Scientist: The binder covers a surface made mostly of β-strands on an HTH LytTR-type domain-containing protein from Bacteroidales.

The target is MSDFLIISTSTDLVRIAQDRIIYISSDGNYSTLILADGEARLVTYQLGQIEKLIAEQLGNSSGKAFIRIGKQLIINRKYIYYINLPKQQLILSDNSSNKYTVSPSREALKQLKELVESERE

The starting 76-residue minibinder is QSLREKARNYRRIARHTGRRRARRQYRKAGRNGKAKLREFLRATREFLRALEAFEKNLSQRNYRRLQRAFHRYLAQ

Computed backbone of the complex, before any changes:
Amino acid sequence: MSDFLIISTSTDLVRIAQDRIIYISSDGNYSTLILADGEARLVTYQLGQIEKLIAEQLGNSSGKAFIRIGKQLIINRKYIYYINLPKQQLILSDNSSNKYTVSPSREALKQLKELVESERE
Amino acid sequence: QSLREKARNYRRIARHTGRRRARRQYRKAGRNGKAKLREFLRATREFLRALEAFEKNLSQRNYRRLQRAFHRYLAQ
């Protein structure tokens, strides 16, 4: 139903269209949203809390748009561009040709590659 | 969003993520990880220098430089 993710704290509120979110990176305590215009925004939510917000606010079909990878990443499936297992490289690309590189474990990337391959419906 | 607000956002990111990322890289550092640790530290330094430069001169050119340095930092 909603196209927006709302992340509210005691001090601020972030309201973001889901298609502007390229990926979300966490260091364990806080998470950083990486947005389509190349902007970054820190939120005081752990990654699991953001996962819950996505499921609650964006529903089941929209919840499959965001994939948890390991303990530190949630990525927007829409923007997956390139996966290289030996290099441990995942590249995401937005509509403006900006590239975003992250390096999850090989095991996490293998699982992601298998998930993307299973989407041949 | 003003350039000043963007600078505050990036400073907040640097403050809250730098130590934990450094600890993680040091814990993973071993003989096989020395080159990766050096690249992480270099990328971190470049990000912080670009952030400082942007804070001192709030311009679109410095903002784009900060964005590029930040993405290289996150890629580590």

How do they meet?

Colleague: Binder helices 1 and 3 lie against the target's strands, around I34, A40 and L42. Every structure and ranking here is a computer prediction, with no experiment behind it.

Scientist: What happens with R20Y and A75T?

Colleague: The pair ranks about level with the start, which stays. In helix 1, Y20 trades arginine's contact with target N29 for G28 and a hydrogen bond to D27's backbone. In helix 3, T75 only grazes target T101, where alanine packed. Gains and losses may cancel.

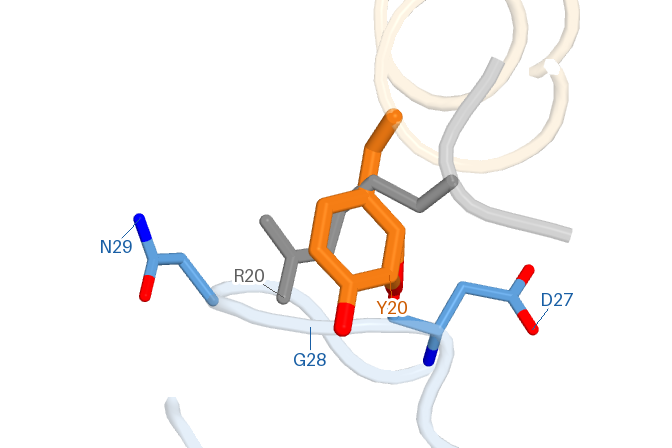
R20Y beside target D27, G28 and N29, with the old side chain gray, the new one orange and the target's residues blue. Throughout, dashed lines are the polar contacts of just the one model drawn; the description keeps to bonds found in a majority of the models.

Scientist: And R20K alone?

Colleague: The ranking hardly moves, so arginine stays. Lysine keeps the positive charge beside target D27 and touches G28 instead of N29.

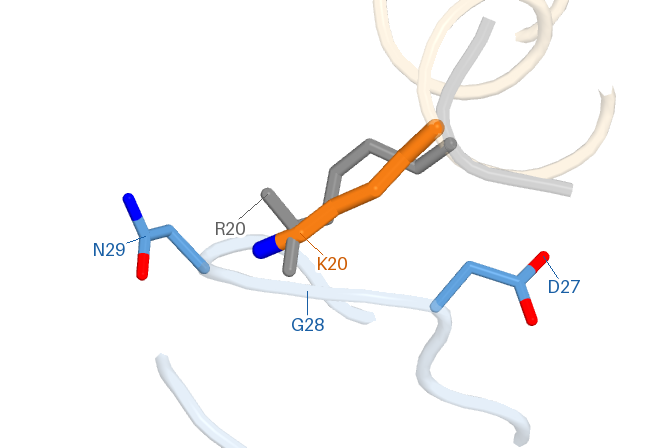
R20K with target D27, G28 and N29.

Scientist: What about L74M, in helix 3?

Colleague: It ranks far better and becomes the best design so far. Leucine packed on target I34, whereas methionine just brushes Y23, S25 and I34, and binder R24 loses its hydrogen bond to target Q72. These contacts don't explain the gain, though a flexible, unbranched chain may fit the sheet more easily.

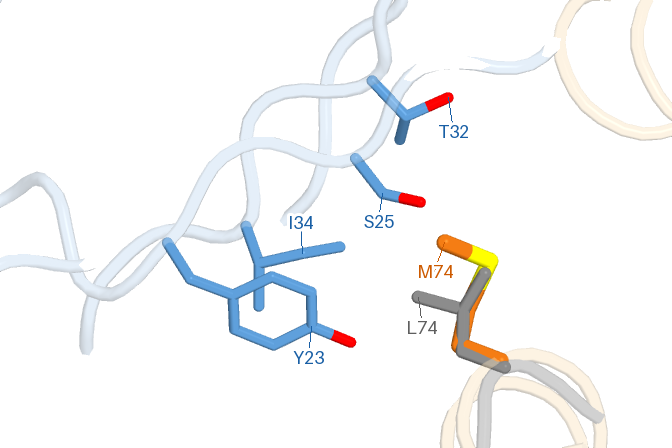
L74M with target Y23, S25, T32 and I34.

Scientist: Suppose we add G18V and Y73F.

Colleague: The calculation favors them, and both carry forward. Neither position holds a target contact before or after, but binder R21 gains a hydrogen bond to target S25, and binder H71 packs on target I34. Replacing glycine might steady helix 1, though neither mutation can be credited separately.

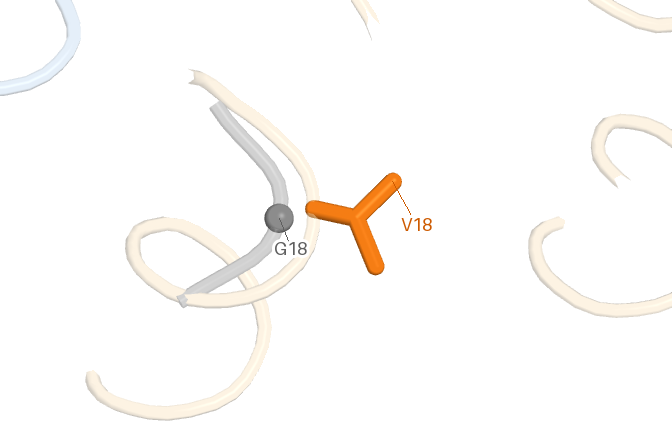
G18V, with no target residue near enough to draw.

Scientist: How does K34L fare?

Colleague: It makes no appreciable difference and is dropped. The binder's position 34 lies in helix 2, where neither side chain keeps in touch with the target.

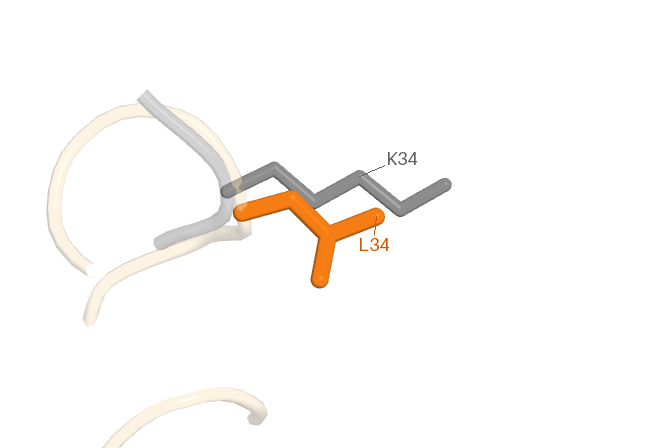
K34L, with no target residue within drawing range.

Scientist: What do Y10V and Y63F do together?

Colleague: That design is predicted to bind far worse. In helix 1, Y10 packed on target A40 and hydrogen-bonded to G38's backbone, while Y63 in helix 3 only skimmed target E39. The variant has no reliable placement. I suspect the loss of Y10, but this step can't separate the two.

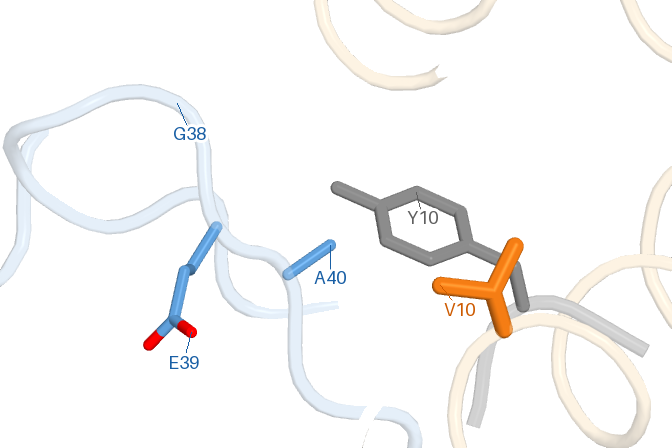
Y10V with target G38, E39 and A40.

Scientist: And N9L, Q67P and F70L?

Colleague: They rank far worse and are discarded. L9, like asparagine, makes only glancing contact. P67 loses glutamine's hydrogen bonds to the target backbone at D37 and G38, and L70 loosens phenylalanine's packing on target I34 and A40. Proline may also distort helix 3.

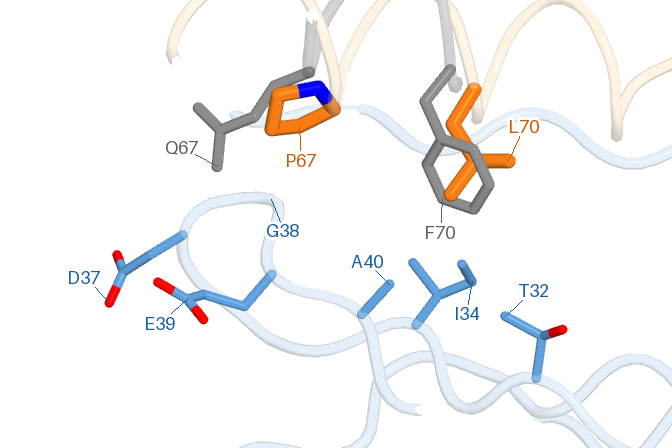
Q67P and F70L with target I34, D37, G38 and A40.

Scientist: What does F70L do by itself?

Colleague: It is expected to be a weaker binder, so F70 stays. Leucine leaves target I34 and scarcely reaches A40, and binder H71 also loses I34. This hydrophobic patch seems to need the broader aromatic ring.

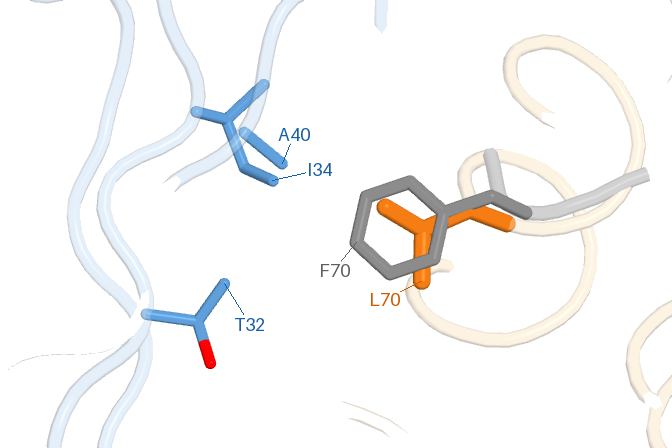
F70L with target T32, I34 and A40.

Scientist: How about Y10I?

Colleague: The calculation strongly disfavors it. Isoleucine holds no target contact, giving up both the G38 hydrogen bond and the A40 packing. Hydrophobicity apparently can't replace tyrosine's reach and hydroxyl.

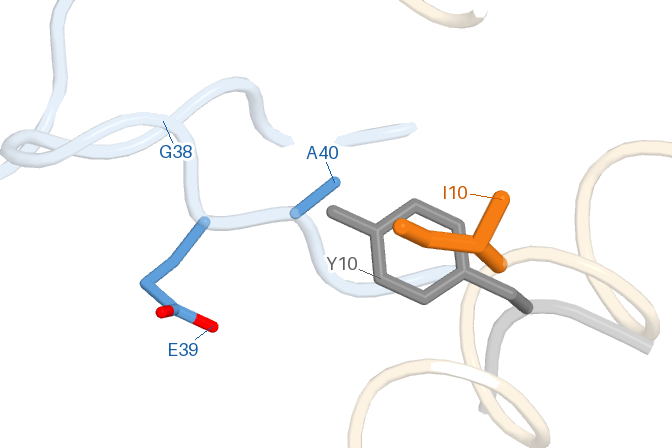
Y10I with target G38, E39 and A40.

Scientist: What comes of T17L, in helix 1?

Colleague: It ranks about the same and isn't kept. Leucine retains threonine's contact with target D27 and extends to L42, while binder H16 gains a hydrogen bond to target Y30. Extra contacts don't guarantee a better ranking.

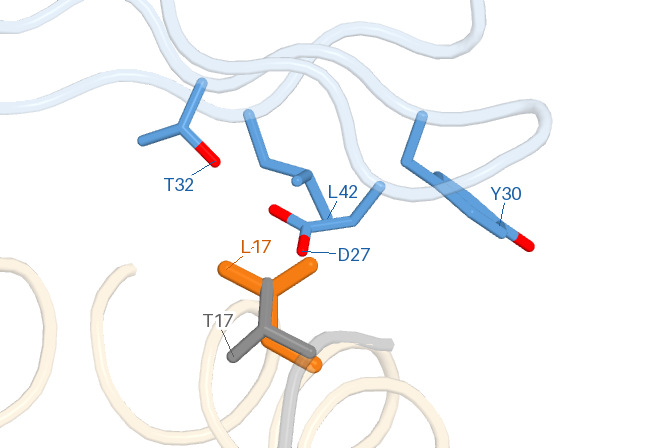
T17L with target D27, Y30, T32 and L42.

Scientist: And R21Y with A75G?

Colleague: They tie, roughly, and the best design so far stands. Y21 keeps the hydrogen bond to target S25 and packs on S26, but loses arginine's salt bridge to D27. G75 exchanges packing on target T101 for a backbone hydrogen bond with S103. These trades may balance.

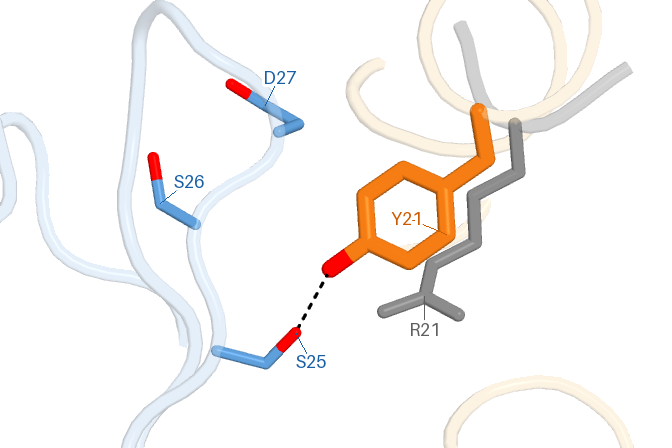
R21Y with target S25, S26 and D27.

Scientist: What happens with Y10D?

Colleague: It is predicted to bind far worse, and the model can't place it with confidence. Aspartate lacks the ring that packed on target A40 and might be repelled by E39. Short reach is what it shares with valine and isoleucine here.

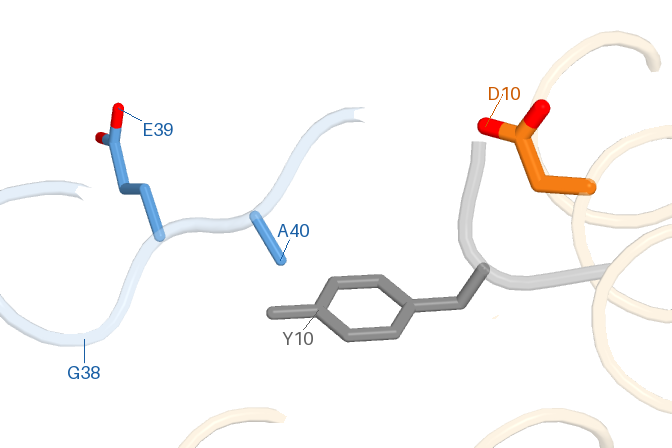
Y10D, laid onto the earlier design's pose, with target G38, E39 and A40.

Scientist: Does Q67L change things?

Colleague: The ranking is essentially unchanged, and glutamine stays. Leucine gives up the hydrogen bonds to target D37 and G38, merely grazing G38, which suggests those bonds are dispensable. Binder Y10 shifts its own bond to target A40's backbone.

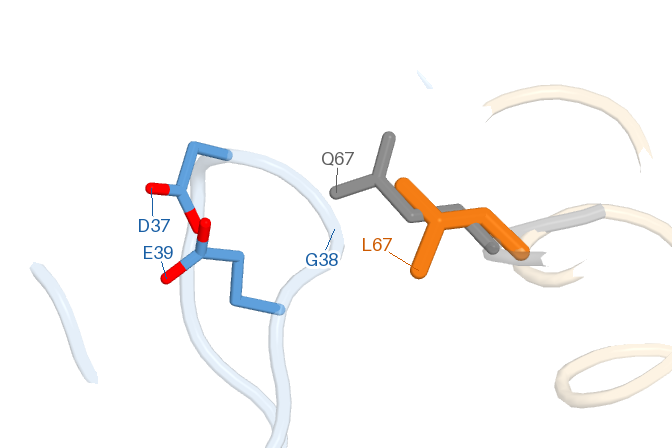
Q67L with target D37, G38 and E39.

Scientist: What about R12Y, T17L and Q76F together?

Colleague: They rank better, giving a new best design so far. In helix 1, Y12 keeps arginine's packing on target L42, loses a backbone hydrogen bond there, and removes a positive charge near target R41. L17 again reaches L42, and the terminal position 76 stays out of contact. Relieved repulsion is plausible, since T17L alone was neutral, but no step isolates R12Y.

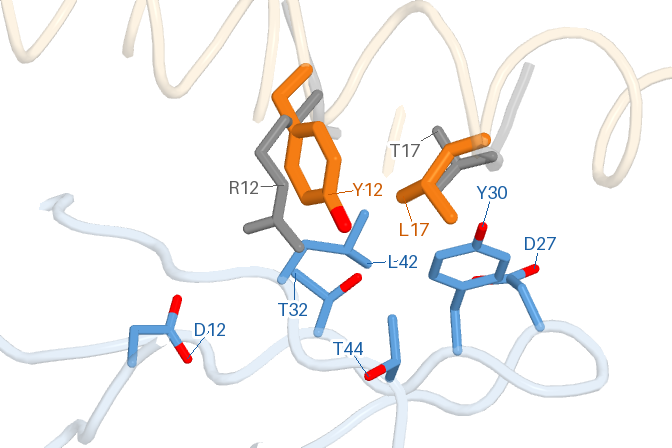
T17L and R12Y with target D27, Y30, L42 and T44.

Scientist: How do R21K and F70L fare?

Colleague: The pair is strongly disfavored. K21 keeps the salt bridge to target D27 but loses the hydrogen bond to S25, and L70 again leaves target I34. F70L already hurt alone, so lysine's share is uncertain.

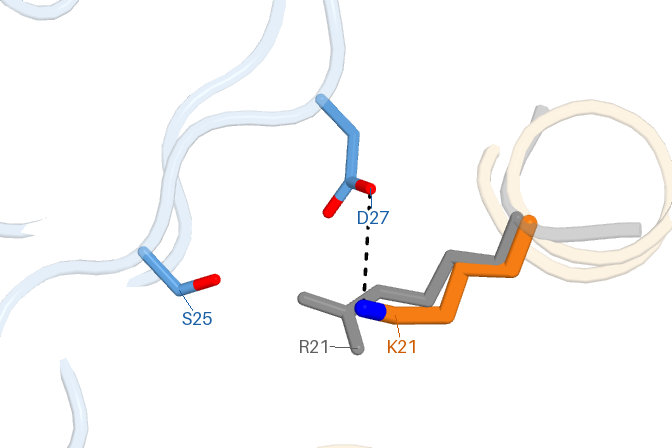
R21K with target S25 and D27.

Scientist: And R20T with Q67R?

Colleague: That design is expected to be a weaker binder, so neither is kept. The shorter T20 still touches target D27 but loses Y30. R67 keeps the hydrogen bond to target D37's backbone and drops the one to G38. Either mutation could be responsible.

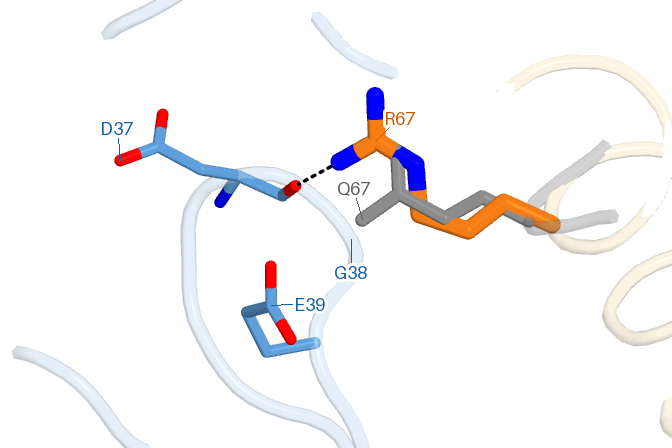
Q67R with target D37, G38 and E39.

Scientist: What if we make M74L, restoring the original residue?

Colleague: It ranks far worse. Methionine by this point packs on target T32, whereas leucine sits against Y23 and I34. Binder F70 loses target I34, and binder A75 loses target T101, so the branched chain may unseat its neighbors in helix 3.

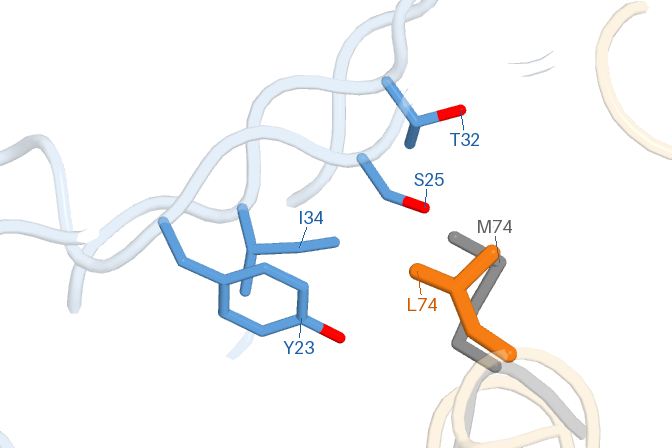
M74L with target Y23, S25, T32 and I34.

Scientist: And N9Q with M74V?

Colleague: They are predicted to bind far worse. Q9 preserves asparagine's hydrogen bond to target A40's backbone, but V74 makes only faint contacts around target T32, and binder Y10 loses its hold on target G38 and A40. Branching at 74 is again the suspect, though N9Q may contribute.

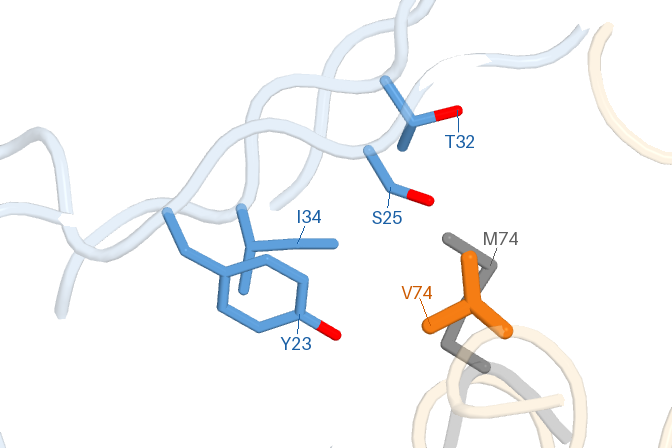
M74V with target Y23, S25, T32 and I34.

Scientist: Which design comes out best overall?

Colleague: The one carrying R12Y, T17L, G18V, Y73F, L74M and Q76F. It ranks far better than the start, with a confidently predicted interface.

Its sequence is QSLREKARNYRYIARHLVRRRARRQYRKAGRNGKAKLREFLRATREFLRALEAFEKNLSQRNYRRLQRAFHRFMAF

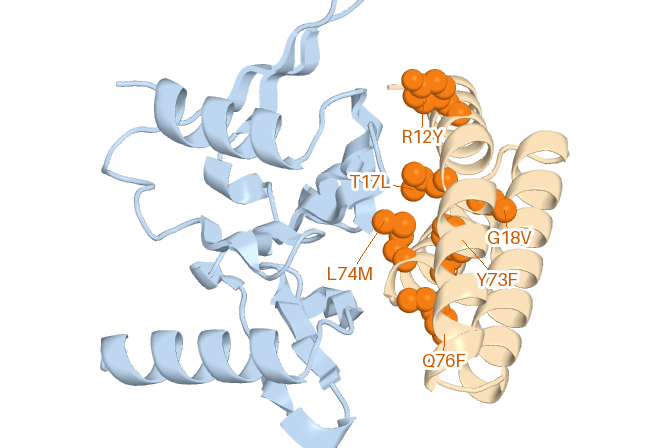
The final complex, with the target pale blue, the binder pale orange and side chains that differ from the start as orange spheres.

Scientist: So what does this target want from a binder?

Colleague: The predictions favor three binder residues most clearly: flexible M74 over target T32, aromatic F70 on target I34 and A40, and Y10 packing on target A40 while hydrogen-bonding to the nearby backbone. Around them, the favored design covers target L42 with Y12, H16 and L17, and offers R21 and R24 to target D27, though these contributions are less certain. Position 20 accepts lysine, and 67 accepts leucine. The calculations argue against branched side chains at 74, leucine at 70 and short residues at 10, and more tentatively against proline in helix 3 or positive charge beside target R41.